User: The target is a carrier domain-containing protein from Actinokineospora, possibly just one domain of it: MSGVPGGARTIEAVTRFVLERFLPDVPADELDPDLDLVAAGVLDSLGVLRLLTWLQDTYDVPAHEVDLVELRSVRAVARLAETPVRAG

The starting binder is a nanobody: EVQLLESGGGLVQPGGSLRLSCAASGRTDGILIMAWFRQAPGKERELVSEIKYDGSTNYADSVKGRFTISRDNSKNTLYLQMNSLKPEDTAVYYCNALQWRGGLIGLYWGQGTLVTVSS

Computed backbone of the complex, before any changes:
Amino acid sequence: MSGVPGGARTIEAVTRFVLERFLPDVPADELDPDLDLVAAGVLDSLGVLRLLTWLQDTYDVPAHEVDLVELRSVRAVARLAETPVRAG
Amino acid sequence: EVQLLESGGGLVQPGGSLRLSCAASGRTDGILIMAWFRQAPGKERELVSEIKYDGSTNYADSVKGRFTISRDNSKNTLYLQMNSLKPEDTAVYYCNALQWRGGLIGLYWGQGTLVTVSS
Repeated sequence: MSGVPGGARTIEAVTRFVLERFLPDVPADELDPDLDLVAAGVLDSLGVLRLLTWLQDTYDVPAHEVDLVELRSVRAVARLAETPVRAG
Repeated sequence: EVQLLESGGGLVQPGGSLRLSCAASGRTDGILIMAWFRQAPGKERELVSEIKYDGSTNYADSVKGRFTISRDNSKNTLYLQMNSLKPEDTAVYYCNALQWRGGLIGLYWGQGTLVTVSS
């Protein structure tokens, strides 16, 4: 994991967002970036709305017609965040 | 795709009331949540209130007891009743909708409606 440019910082930012809004009792180093947030019940429809709003405001992510797989985990969200132009 | 059109903004004195509307059109099946956000000059956009498809609601602390979100399912229209308005409520208010349809998620915004609370 060490030395991935941009990815590690983005994963850290997404981790913080998820912990602060959905898992306030979990330490940051205990959230697996590959955990399925939907299957684990962490991310529901309200959570998706808030997450996409934050991504749009923070990373300019186009938030139309996003495949759920791109929101499934912190790592997936970080990859989406690092794709600032998603022209259809 | 979903189109959202806000209306009802305007100038009002402190203590007054306004009712905002947001009409949803287009491919509106699968809308799970509709929400109101607002953005005051120089500030980040903030969530004001949200309503889920099942009717459950949530409010920002700063508006609890003064604002009421509702929706008319037959008209695909979202409302925000704003009472006891304060100067700090001055902002552009945006309607927002989350749709899950066909395995895809979409977040859609209206263009906003300006609310000014000033004597």

Where do they meet?

Expert: The structures and binding outcomes here all come from computer prediction, not measurement. Numbering is sequential along each chain.

The target offers a largely hydrophobic helical face, including S45, L46, V48, L49, L52 and T53, beside a loop from A63 to D67 that leads to L68. Binder I33 in CDR1, F37 in the framework and L98 in CDR3 gather around target L49. Further along CDR3, the binder's backbone hydrogen-bonds to the target loop.

User: Take G to D at position 106, in CDR3. The glycine only grazes target A63, H64 and E65. Can this mutant out-bind the starting design?

Expert: Yes, it is predicted to. D106 rests against target H64 and hydrogen-bonds to the backbone of E65. A short polar side chain probably anchors a stretch that glycine leaves flexible. This becomes the working design.

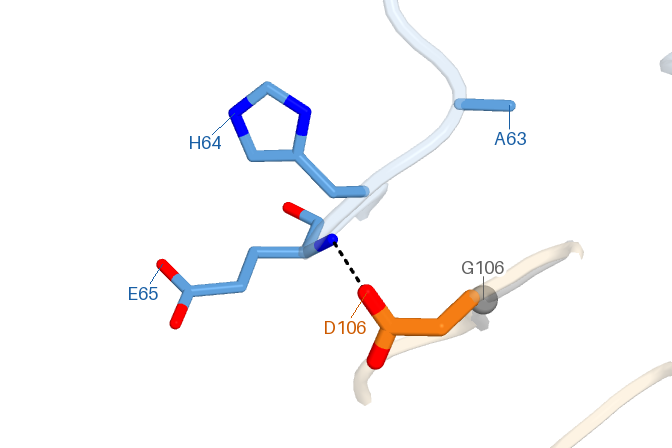
G to D at position 106 near target A63, H64 and E65, with the old residue gray, the new one orange and target residues blue. Throughout, dashed lines are the polar contacts of just the one model drawn; the text follows the consensus of the predictions, so the two can differ.

User: Binder I105 contacts target V48, V66 and L68, with backbone hydrogen bonds to E65 and V66. Does I to M at position 105 leave binding unchanged?

Expert: Yes, predicted binding is about the same, so I105 stays. Methionine keeps those contacts and reaches target L71, while binder L107 picks up target L49. Its greater flexibility may offset the extra packing.

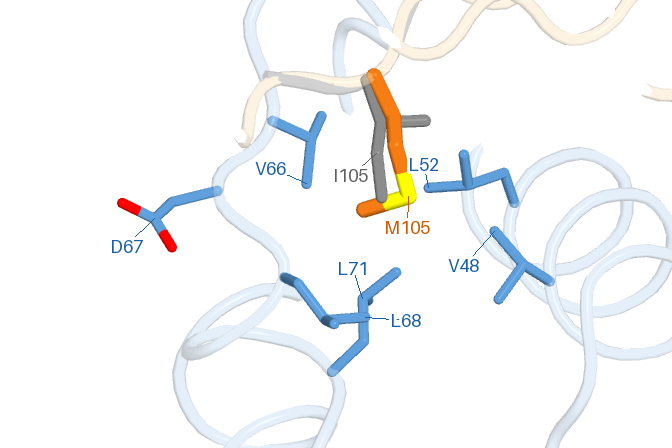
I to M at position 105, with target V48, V66, L68 and L71.

User: Binder I33 sits against target S45, L46 and L49. Would adopting I to H at position 33 improve the working design?

Expert: No, it is a large predicted setback, and I33 stays. The mutant has no reliable bound arrangement to inspect. A polar ring plausibly fits poorly against the two target leucines.

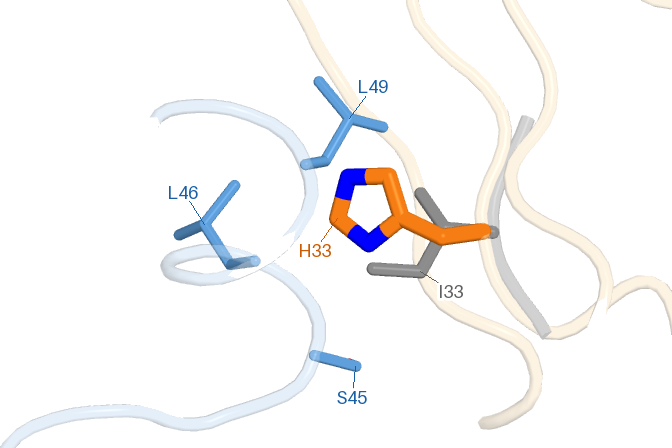
I to H at position 33, with target S45, L46 and L49.

User: Binder N96, at the base of CDR3, lightly brushes target L49 and T53. Would N to D at position 96 hurt the binder's grip?

Expert: Yes, it is expected to weaken binding, and is dropped. D96 does gain a hydrogen bond to target T53, but placing a charge beside hydrophobic L49 probably costs more than that bond returns.

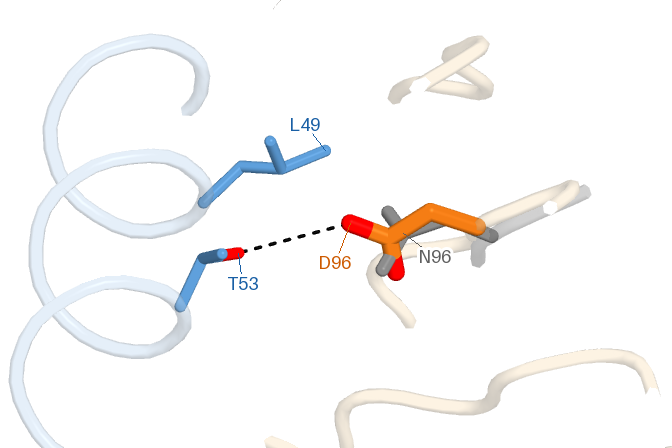
N to D at position 96, with target L49 and T53.

User: Binder D106 touches target H64 and bonds to the E65 backbone. What is the verdict on D to N at position 106?

Expert: Neutral in the prediction, so D106 remains. Asparagine keeps the bond to the target backbone and also hydrogen-bonds to H64. This suggests that size and hydrogen bonding matter more here than negative charge.

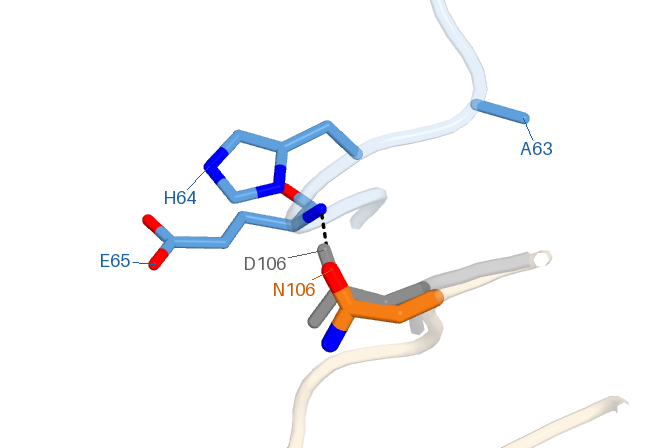
D to N at position 106, with target A63, H64 and E65.

User: Binder I33 covers target S45, L46 and L49, while CDR3 residue L107 contacts target L52 and A63 and pairs with the A63 backbone. How do I to L at position 33 and L to I at position 107 together change affinity?

Expert: They are predicted to lower it sharply, and neither is kept. No dependable binding geometry emerges. Both mutations merely move a side-chain branch, so shape appears to matter beyond hydrophobicity, though either position could be responsible.

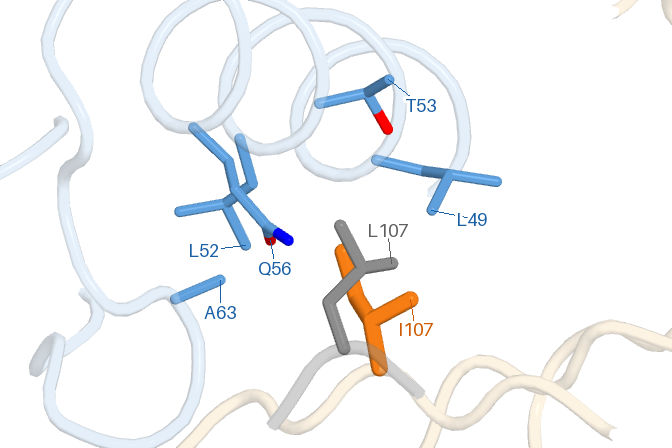
L to I at position 107, with target L49, L52, T53, Q56 and A63.

User: D to Y at position 106 replaces the aspartate lying against target H64 and E65. Can this mutant out-bind the working design?

Expert: No, its predicted binding falls far short, so D106 stays. The mutant cannot be placed on the target with confidence. A bulky ring probably cannot fit where aspartate and asparagine reach the target backbone.

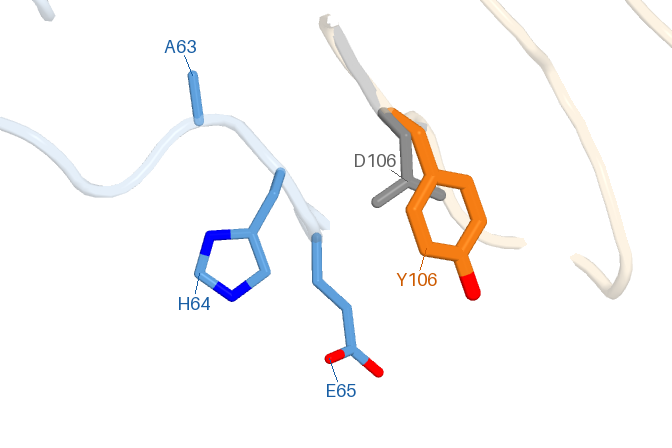
D to Y at position 106, with target A63, H64 and E65.

User: Binder I105 meets target V48, V66 and L68, and binder D106 meets H64 and E65. Do I to W at position 105 and D to E at position 106 leave binding unchanged?

Expert: No, modelled binding goes down, and both are discarded. W105 retains the backbone bonds and target V48 and L68, but trades packing against V66 for S45. E106 keeps the aspartate's contacts. Either larger side chain might strain the fit, but the contacts give no clear explanation.

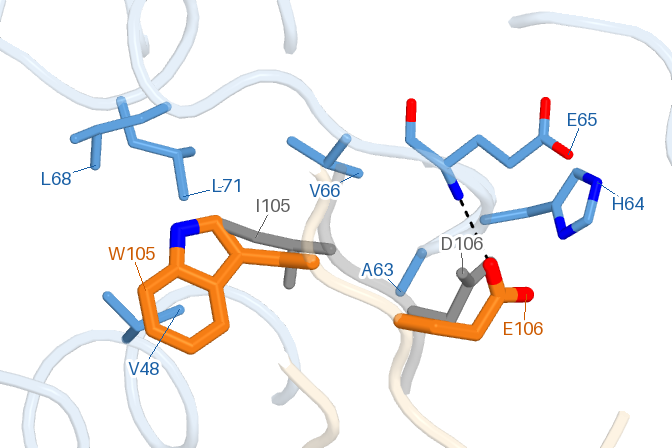
I to W at position 105 and D to E at position 106, with target V48, H64, E65, V66 and L68.

User: Binder E50, in CDR2, forms a salt bridge with target R50 in the starting design, but only leans on target L46 in the working design. Would switching to the mutant with E to Y at position 50 be an improvement?

Expert: Yes, a predicted improvement, and Y50 joins the working design. It contacts the same target L46. An aromatic ring is probably a better neighbor for leucine than a charged group without a steady partner.

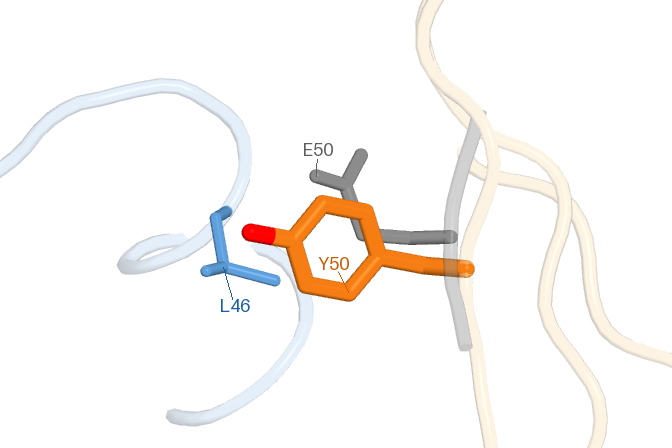
E to Y at position 50, with target L46.

User: Binder I33 still contacts target S45, L46 and L49, and binder D106 now hydrogen-bonds to both H64 and the E65 backbone. Would I to L at position 33 with D to Q at position 106 hurt the grip?

Expert: Yes, computed binding weakens greatly, so neither carries forward. L33 touches the same residues, but Q106 lies against target H64 and E65 without either hydrogen bond. Binder I105 loses its backbone bond to target E65 and its packing against V66, and binder L104 loses E65. The longer glutamine may unsettle the loop pairing, although L33 could also contribute.

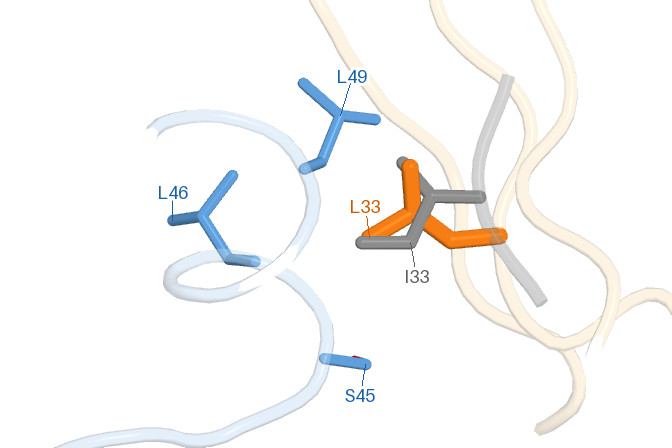
I to L at position 33, with target S45, L46 and L49.

User: And the verdict on I to R at position 33, replacing the isoleucine against target S45, L46 and L49?

Expert: Strongly detrimental, by prediction, and I33 is retained. No trustworthy complex emerges. A long, charged side chain seems as poorly suited to this leucine-rich patch as histidine does.

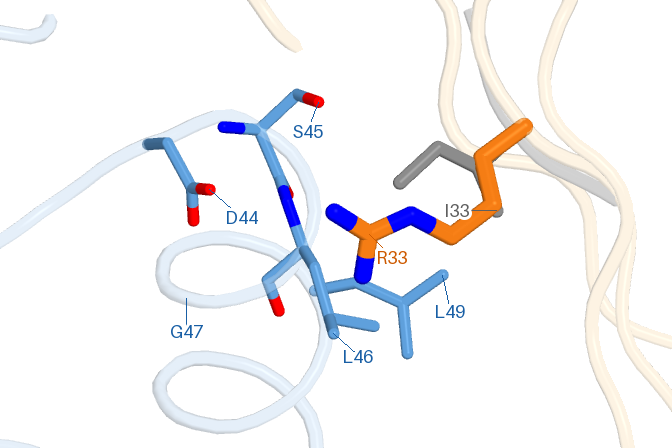
I to R at position 33, overlaid on the working design's pose, with target D44, S45, L46 and L49.

User: Binder D106 bonds to target H64 and E65, while binder L107 contacts L52, T53 and A63. How do D to T at position 106 and L to I at position 107 change affinity?

Expert: They are expected to lower it greatly, and both are rejected. T106 only skims target H64 and E65. I107 contacts target L49 and L52 but lacks the backbone bond to A63, and binder L98, W100 and I105 each lose some packing. Adjacent side chains that branch near the backbone may distort CDR3, though their effects cannot be separated.

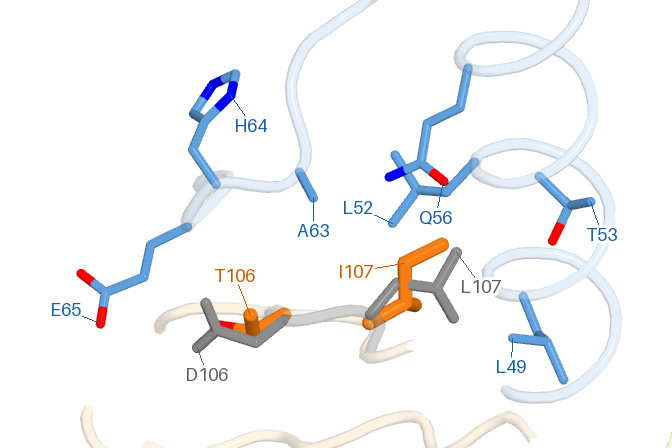
D to T at position 106 and L to I at position 107, with target L49, L52, A63, H64 and E65.

User: Binder Y53, in CDR2, has no lasting target contact, and binder N96 now rests on target L49. Can Y to D at position 53 with N to S at position 96 out-bind the working design?

Expert: Yes, in the prediction it can, and both are carried forward. D53 also lacks a steady contact, S96 barely reaches target L49, and binder L32 regains contact with target S45. A small, uncharged residue at 96 may let the surfaces settle together, but neither mutation can be credited alone.

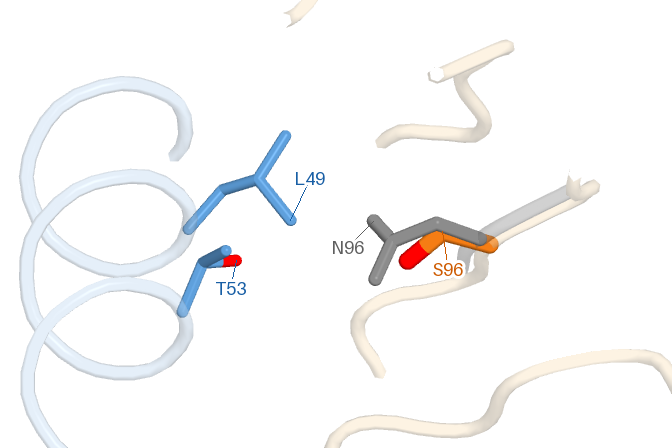
N to S at position 96, with target L49 and T53.

User: Binder S96 grazes target L49, and binder I105 contacts V48, V66 and L68. Do S to M at position 96 and I to M at position 105 leave binding unchanged?

Expert: No, predicted binding drops steeply, and the working design stands. The mutant's placement is uncertain. Since M105 alone is neutral in an earlier design, suspicion falls on M96, which may be too long for the space beside target L49.

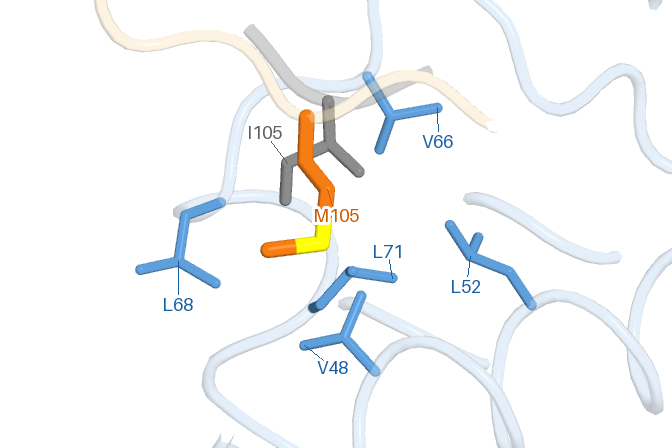
I to M at position 105, overlaid on the working design's pose, with target V48, V66, L68 and L71.

User: Binder G103, in CDR3, makes only glancing contact with target V66, D67 and L68. Would adopting G to M at position 103 improve the binder?

Expert: No, it is predicted to be a lateral change, so G103 stays. M103 lies against target L68 and pairs with its backbone, and binder W100 gains target S45 and V48. However, binder L104, I105 and L107 lose packing against target D67, V66 and A63, respectively. The gains and losses plausibly cancel.

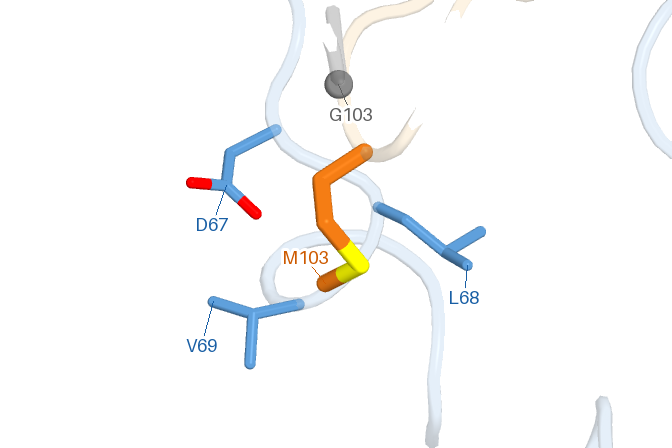
G to M at position 103, with target D67, L68 and V69.

User: Binder N58, in CDR2, makes no consistent target contact, while binder I105 sits among target V48, V66 and L68. Would N to G at position 58 with I to F at position 105 hurt the grip?

Expert: No, it is expected to improve it, and both enter the working design. F105 keeps the backbone bonds and packs against target V48, L68 and now L71, though no longer V66. G58 has no steady contact. The ring may fill this hollow more firmly than methionine and more neatly than tryptophan, but an indirect effect of G58 remains possible.

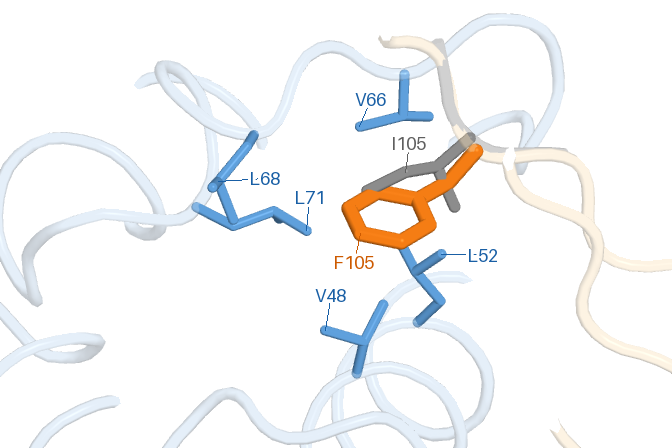
I to F at position 105, with target V48, L52, V66, L68 and L71.

User: Binder F105 touches target V48, L68 and L71, and binder L107 touches L52 and A63. What is the verdict on F to Q at position 105 with L to F at position 107?

Expert: Highly detrimental to predicted binding, so neither is kept. Q105 touches target L68 and bonds to the V66 backbone, but loses V48, L71 and the backbone-to-backbone pairing. F107 spreads over target L49, L52, T53 and A63 without the A63 backbone bond. Binder L47, L98 and L104 also lose contacts. A polar residue in the hollow, extra bulk nearby, or both probably pull CDR3 out of alignment.

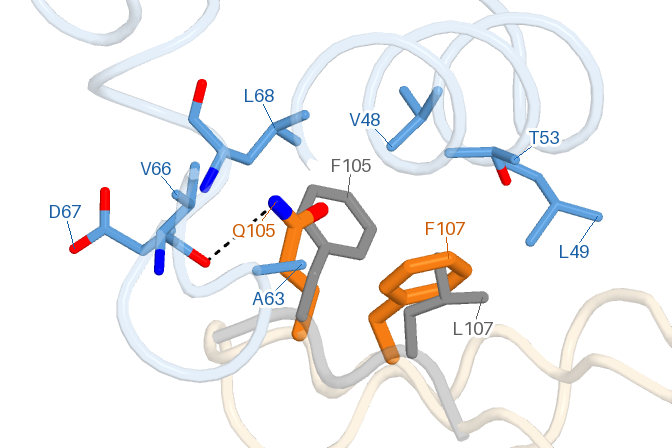
F to Q at position 105 and L to F at position 107, with target V48, L49, T53, A63, V66 and L68.

User: Which design comes out best overall?

Expert: The current working design, which is predicted to bind far better than the start: EVQLLESGGGLVQPGGSLRLSCAASGRTDGILIMAWFRQAPGKERELVSYIKDDGSTGYADSVKGRFTISRDNSKNTLYLQMNSLKPEDTAVYYCSALQWRGGLFDLYWGQGTLVTVSS

It carries E to Y at position 50, Y to D at position 53, N to G at position 58, N to S at position 96, I to F at position 105 and G to D at position 106. Its interface is modelled with confidence and includes salt bridges from binder R45 to target D57 and from binder K52 to target D44.

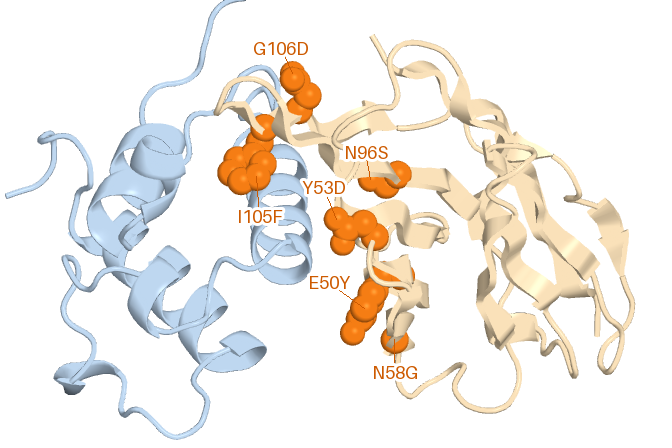
The final complex, with the target pale blue, the binder pale orange and side chains that differ from the start as orange spheres.

User: What does this target want from a binder?

Expert: The predictions favor hydrophobic cover for the target's helical face, supplied by binder I33, F37, Y50 and L98, together with backbone pairing between CDR3 and the target loop. In that binder stretch, they favor a hydrophobic residue such as phenylalanine at 105, a short hydrogen-bonding aspartate or asparagine at 106, and leucine at 107. Position 96 appears to suit something small and uncharged.

They disfavor histidine or arginine at 33, aspartate at 96 and tyrosine at 106. Leucine at 33, methionine at 96 and replacements at 107 also look risky, though each appears only alongside another mutation. Added contacts alone do not ensure better predicted binding, and the mutants seen to lose backbone pairing with the target loop all fare far worse.